The target is adenylosuccinate lyase from Zunongwangia, possibly a single domain of it, with the sequence: MTMHAESRSNFCRLISENQTLPKLIQIIQQSSEYRLKAIVALEFYARDHWKEVISYSQVIIDISTSINSETEKRCIAKLLEKISEFQHLNSDFILSKHTLEKIASVSFGFLLDGSKTATKVFAMQSLFYVGFKIDWIHPELKAYLMQKSINSSAGFKSRSTKILKKLR

The starting design is a minibinder with the sequence: RLSRRERRERRDDEEELEELEGDEENSRLLLMVYVSKLVMLIQIDQQLKQAERSGNESLIKRLKKKRKRAERFIDRFERYMERRRSN

Modelled complex:
Amino acid sequence: MTMHAESRSNFCRLISENQTLPKLIQIIQQSSEYRLKAIVALEFYARDHWKEVISYSQVIIDISTSINSETEKRCIAKLLEKISEFQHLNSDFILSKHTLEKIASVSFGFLLDGSKTATKVFAMQSLFYVGFKIDWIHPELKAYLMQKSINSSAGFKSRSTKILKKLR
Amino acid sequence: RLSRRERRERRDDEEELEELEGDEENSRLLLMVYVSKLVMLIQIDQQLKQAERSGNESLIKRLKKKRKRAERFIDRFERYMERRRSN
């Protein structure tokens, strides 16, 4: 069997089994070698297929506590922002207080560490959305952004300014 | 240099990619292909570990060749995802 034929056989099996997202999640959880590629693919897929990805929100949140590379951080931060926004805008989608606090803990971690601007922008937006349900978050976010805005990048400053206006 | 067989295999892979890229109607199909290639790489990596323990040099060579081919397919697909991301 050629490499091309093996690829088509695997593809047909995944379609017939309807296991593409579960398999992608399994790769993230079990393969340190291909975890980064799988996270990038998950974030890419979520852009057009959010309704399928949202059902894996708890798994995505659990994964977020053990990532290290900047590319993983950026992709996960973006997914956490989409989860945070969705739970804020959709009253039928309920996350427990414990889960919301986990999103907040991870997102503050991104803000406080050496993460790049895009990751920090996603993180502060997640904190904004989750903070409507967890009362300590908005005060802490406001204090941090007011302290940091002076010497921050243009992207950080732009998003922080918008959030600070809403936290008045 | 690539052999005659190797050049044919490379051309066939490129044609498959072009066909998939031309089907912009379903990013789900593109994800499915990508996941299948990742699964293939994981399987090849496991098979390489076994072949290396047994010292089967001809199998090691074939598996490394298969691995490199799958990696090229994945690299091209990742460039496609980058182009789509910027749009």

Each effect reported here is judged from the interface of a predicted structure, so structures and outcomes alike are computed rather than measured.

The first design combines M32S, I74H and R85D, and predicted binding is essentially unchanged. Ser32 keeps methionine's contacts with target Phe11 and Ile15 and hydrogen bonds to target Thr20, while His74 rests against target Lys37 as isoleucine does. Asp85 forms salt bridges with target Arg47 and Lys78 but faces the like charge of target Glu43, the arginine's former partner. The starting design remains the incumbent.

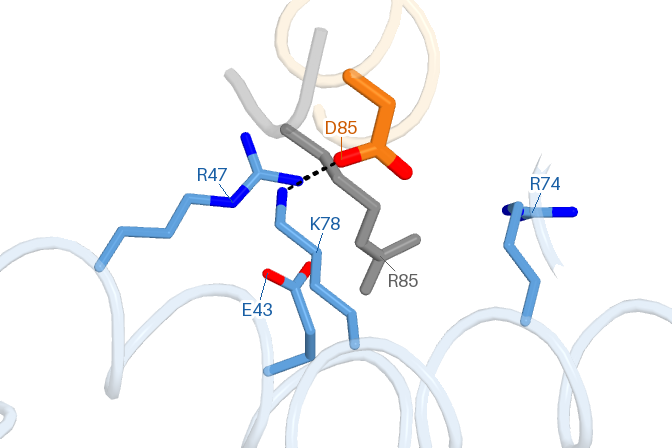
R85D near target Glu43, Arg47 and Lys78, with the old binder laid onto the new pose, the old side chain in gray, the new one in orange and target residues in blue. Dashes in these pictures mark polar contacts in a single prediction; a bond that most other predictions lack is treated as absent in the text.

R85E alone comes out level with the incumbent in the prediction and is not kept. Binder Arg85 pairs with target Glu43 while lying close to the positive Arg47, whereas glutamate pairs with Arg47 instead. Since this patch of the target offers both charges, reversing the binder's charge probably just exchanges one partner for another.

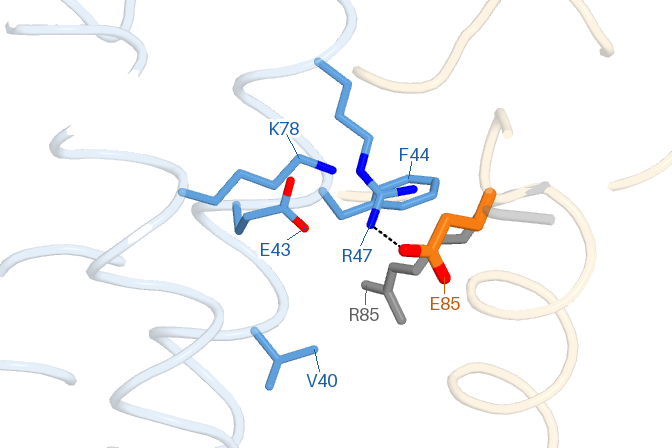
R85E with target Glu43, Phe44, Arg47 and Lys78.

With I74K, predicted binding is weaker. Position 74, in the binder's third helix, still lies against target Lys37, but now brings a positive charge to it. Repulsion is the likely cost, since the uncharged isoleucine can cover the lysine's hydrocarbon stem without it.

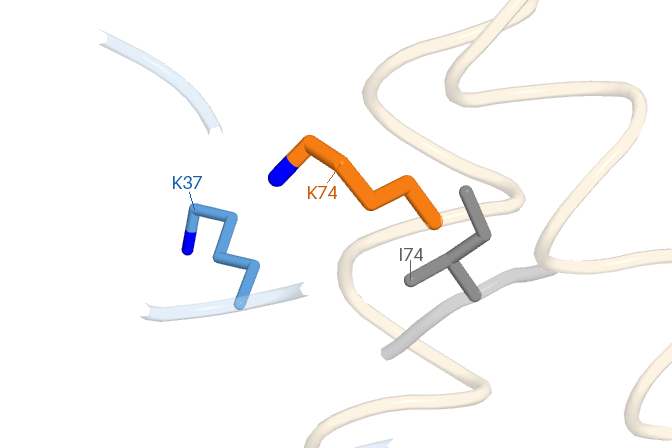
I74K beside target Lys37.

The design carrying V35R, R67G and E78D falls far behind in the prediction. No reliable pose emerges, so only the incumbent's contacts can guide an explanation. There, Val35 of the second helix sits among target Leu14, Thr20, Lys23 and Leu24, a largely nonpolar recess ill suited to a long, charged arginine. Glycine also gives up binder Arg67's hydrogen bond to target Tyr34, and aspartate shortens the side chain that pairs with target Lys37. Any of these could contribute.

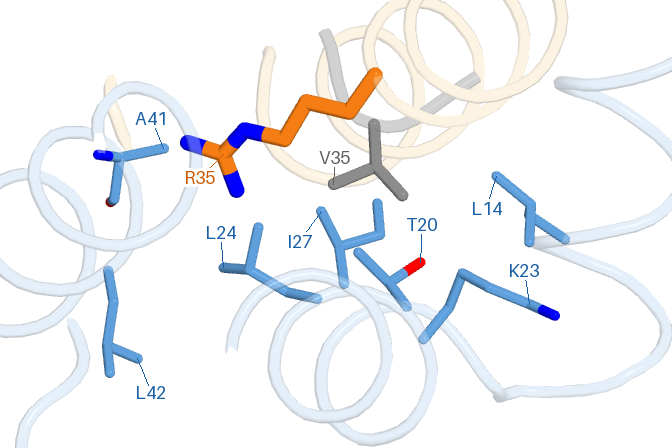
V35R laid onto the incumbent's pose, among target Leu14, Thr20, Lys23 and Leu24.

Together, L41I, I42N and K66R are predicted to diminish binding. Ile41 still touches target Tyr34, but the polar Asn42 retains only target Ile27, where isoleucine also reaches Tyr34. Arg66 keeps neither the lysine's contact with target Met3 nor its salt bridge to target Glu6. The binder also shifts on the target, making the loss hard to assign to one mutation.

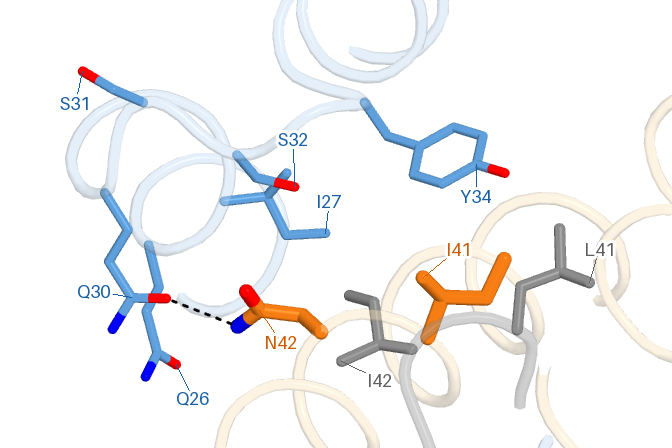
I42N and L41I near target Ile27, Ser31 and Tyr34.

Predicted binding is much weaker for Q43E, D45M and M81Q, and the complex cannot be modelled with confidence. In the incumbent, Asp45 hydrogen bonds to target Tyr34 and Met81 lies against target Phe44, while Gln43 has no consistent partner. The mutations put a nonpolar side chain at a polar contact and a polar one at a nonpolar contact, either of which might explain the decline.

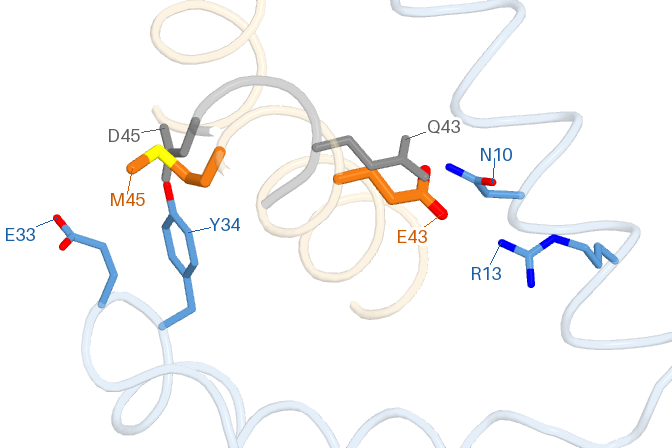
D45M and Q43E with target Asn10, Arg13, Glu33 and Tyr34.

A design with L29R, L38H and Q43R comes out far behind in the prediction, again without a dependable pose. The incumbent's Leu29 touches target Phe11, and its Leu38 fits among target Ile27, Lys37 and Ala38. Replacing both leucines with polar residues plausibly spoils the second helix's hydrophobic face, though their effects cannot be separated from each other or from that of Q43R.

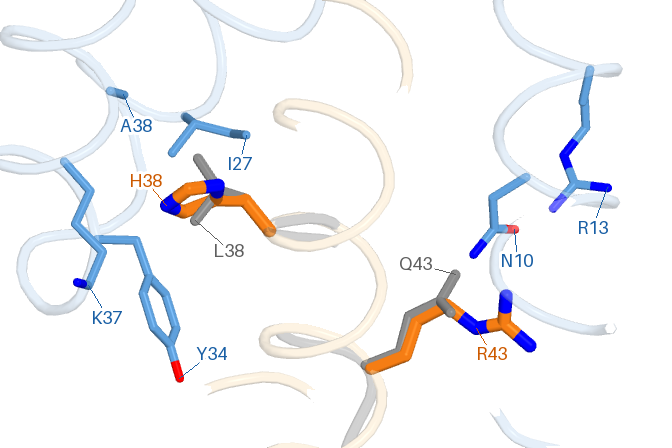
L38H and Q43R laid onto the incumbent's pose, with target Arg13, Ile27, Tyr34, Lys37 and Ala38.

V35L is predicted to diminish binding. Leucine keeps target Thr20, Lys23 and Leu24 but trades Leu14 for Ile27, and elsewhere the hydrogen bonds from binder Glu16 to target His4 and from binder Ser27 to target His49 disappear. The recess seems to select for size and shape, so that even a slightly larger hydrophobic residue disturbs how the binder sits.

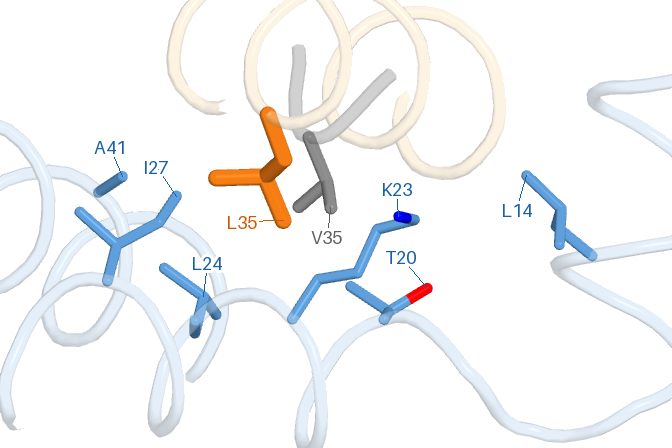
V35L among target Leu14, Thr20, Lys23, Leu24 and Ile27.

R28K makes no appreciable difference to predicted binding. Lysine preserves the salt bridge to target Glu52 and the packing against target Tyr45, losing the hydrogen bond to that tyrosine but adding contact with target His49. Either long, positive side chain appears to serve, and the starting design stays the incumbent.

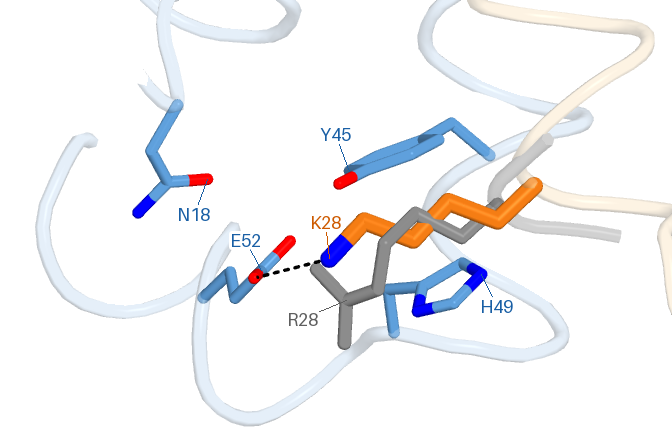
R28K with target Tyr45, His49 and Glu52.

When M40L, I42K and R84M are combined, predicted binding is weaker. Leu40 loses methionine's contact with target Glu6, and Lys42 leaves target Ile27 for Ser31 while staying against target Tyr34. Met84 touches target Phe44 just as arginine does. Both designs that make binder position 42 polar thus fall behind, which suggests a hydrophobic preference, although neither tests it alone.

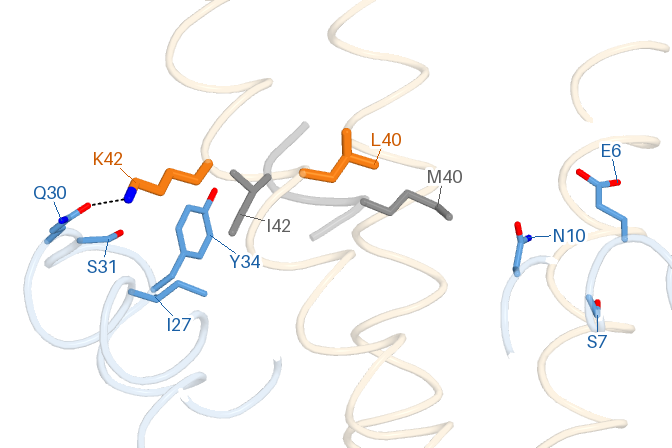
I42K and M40L near target Glu6, Ile27, Ser31 and Tyr34.

The single mutation L31N is predicted to diminish binding sharply. Binder Leu31 nestles among target Thr20, Leu24, Ala41 and Tyr45, and with asparagine in its place no trustworthy pose is found. An amide would be costly to bury in such hydrophobic surroundings, so the leucine is probably an anchor of the interface.

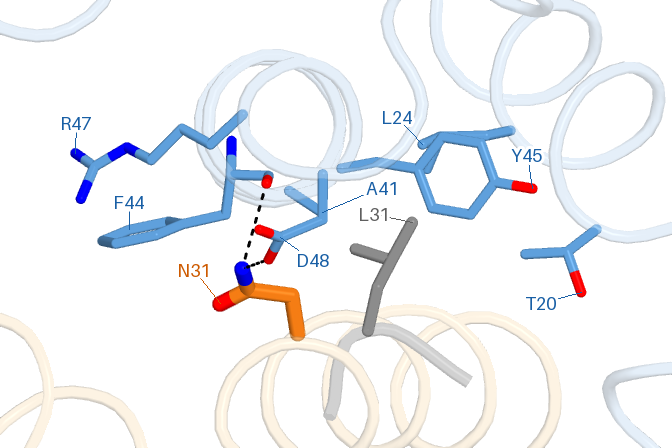
L31N with target Thr20, Leu24, Ala41 and Tyr45.

With M32A, predicted binding is stronger, and this design becomes the incumbent. Alanine still touches target Phe11 and Ile15, giving up methionine's contact with target Thr20. The contacts alone do not explain the gain, but a small, helix-favoring residue may let the second helix settle more comfortably. Serine's tolerance here, in the first design, also suggests that methionine's length is unnecessary.

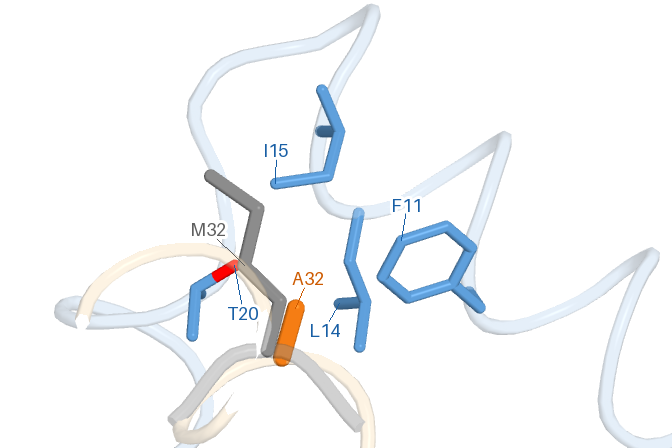
M32A beside target Phe11, Leu14, Ile15 and Thr20.

R28K, now added to the Ala32 incumbent, leaves predicted binding about where it is. As before, lysine holds the salt bridge to target Glu52 and lies against target Tyr45 and His49, without arginine's hydrogen bond to the tyrosine. That bond seems dispensable, and the incumbent is unchanged.

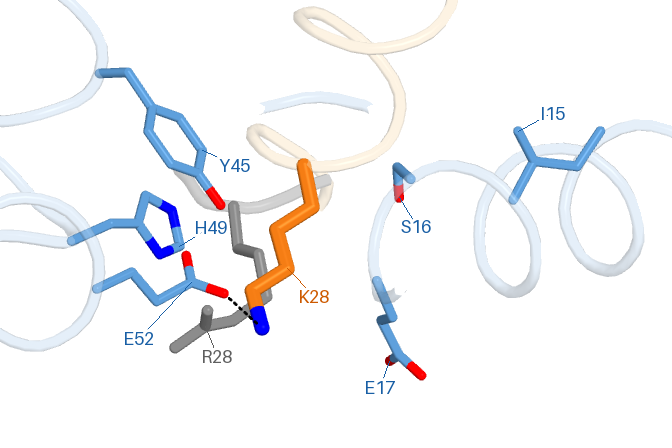
R28K in the Ala32 design, with target Tyr45, His49 and Glu52.

The design with E24K, V33W and S36N comes out ahead in the prediction and takes over as the incumbent. Where serine touches target Asn10, Asn36 hydrogen bonds to target Ser7, including its backbone, and packs against target Phe11. Trp33 offers the same phenylalanine a broader, aromatic surface than valine does, while Lys24 only grazes target His49. A better fit around Ser7 and Phe11 is a reasonable explanation, but no mutation is isolated.

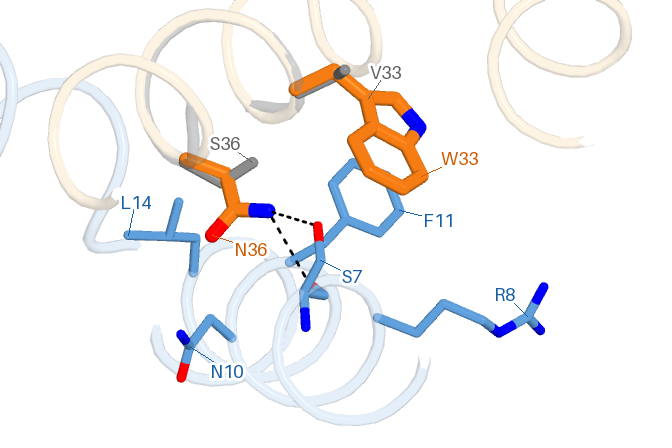
S36N and V33W near target Ser7, Asn10 and Phe11.

Adding S27P, R28K and K66N is predicted to boost binding, and the incumbent acquires all three. Pro27 exchanges serine's hydrogen bond to target His49 for packing against target Tyr45, Asp48 and His49, and its rigid ring is generally well tolerated near the start of a helix, as here. Lys28 keeps arginine's partners, and Asn66 still touches target Met3. In the first helix, binder Asp12 and Glu16 gain contact with target His4, and Glu16 hydrogen bonds to target Ser7. Since R28K is neutral alone, the gain may owe more to the other two.

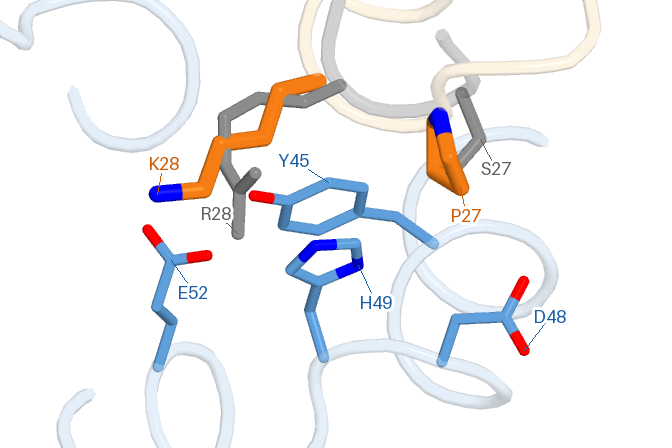
R28K and S27P with target Tyr45, Asp48, His49 and Glu52.

D12E, E16L and K65A together come out behind in the prediction. Glu12 leaves target His4 for a salt bridge with target Arg8, while Leu16 loses glutamate's contact with His4 and its hydrogen bond to target Ser7. Binder position 65 has no steady partner before or after. Binder Pro27 also loses contact with target Tyr45 and Asp48, and the new salt bridge apparently does not make up for these losses.

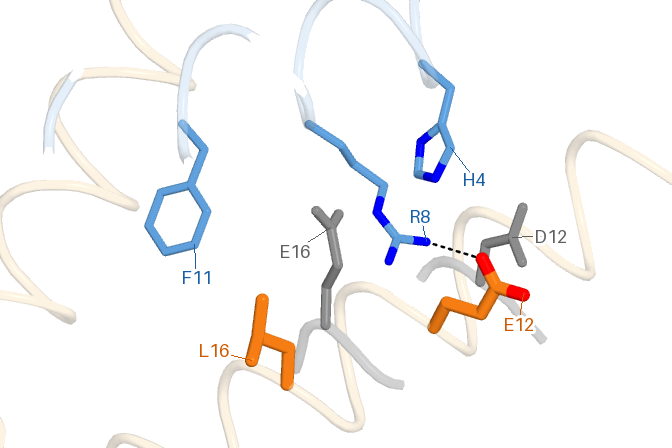
E16L and D12E near target His4, Arg8 and Phe11, with the old binder laid onto the new pose.

For E15N, E16S and I74Y, predicted binding is weaker. Asn15 gives up a marginal contact with target His4, and Ser16 reaches neither His4 nor target Ser7. Tyr74 hydrogen bonds to Ser7 but no longer covers target Lys37. Both replacements of binder Glu16 detach that position from the target, suggesting that its length and carboxylate are useful, though other mutations accompany each.

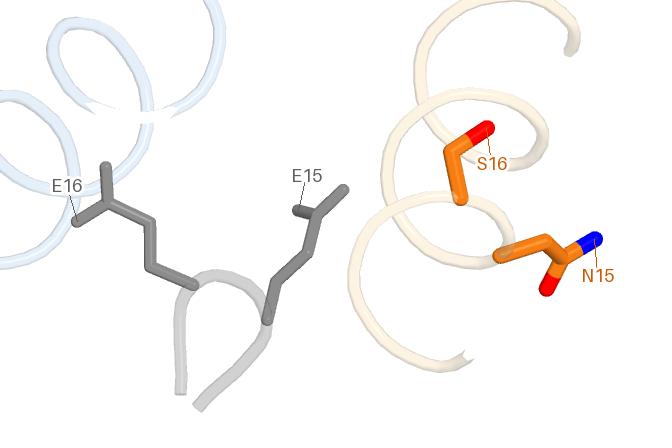
E16S and E15N, with the old binder laid onto the new pose and no target residue close enough to be drawn.

Combining L31N, N36E and L38I is predicted to diminish binding greatly. The binder moves, and Asn31 abandons leucine's hydrophobic pocket to touch target Phe44 and hydrogen bond to target Asp48. Glu36 leaves target Ser7 and Phe11 for target Asn18, and Ile38 loses target Ile27, Tyr34 and Ala38, keeping Lys37 and gaining Ala41. Given its effect alone, L31N could account for much of the decline.

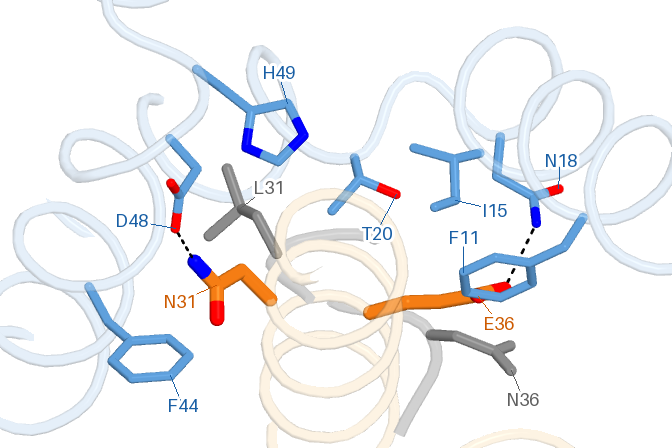
L31N and N36E with target Phe11, Asn18, Phe44 and Asp48.

The best design overall carries E24K, S27P, R28K, M32A, V33W, S36N and K66N. Its interface is modelled with confidence, and its predicted binding is far stronger than that of the starting design. Its sequence is: RLSRRERRERRDDEEELEELEGDKENPKLLLAWYVNKLVMLIQIDQQLKQAERSGNESLIKRLKKNRKRAERFIDRFERYMERRRSN

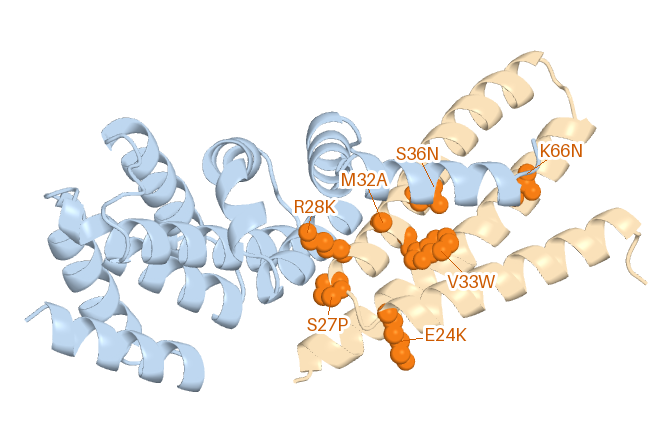
The whole final complex, with the target in pale blue, the binder in pale orange and the side chains that differ from the start as orange spheres.

The predictions favor a binder whose second helix presents well-fitted hydrophobic side chains to this target. The clearest preferences are for leucine at binder position 31, against target Leu24, Ala41 and Tyr45, valine at 35, against target Leu14 and Leu24, and a small alanine at 32, beside target Phe11 and Ile15. Combined mutations give less direct support to Leu38 and Ile42 near target Ile27 and Tyr34, to Trp33 and Asn36 around target Phe11 and Ser7, and to Pro27 against target Tyr45.

Around this core, the predictions favor keeping binder Glu16 near target His4 and Ser7, and an uncharged residue at binder position 74 over target Lys37. They accept arginine or lysine at binder position 28, facing target Glu52, and either charge at 85. They argue against polar residues in the hydrophobic face, above all at 31, extra bulk at 35, and a positive charge at 74.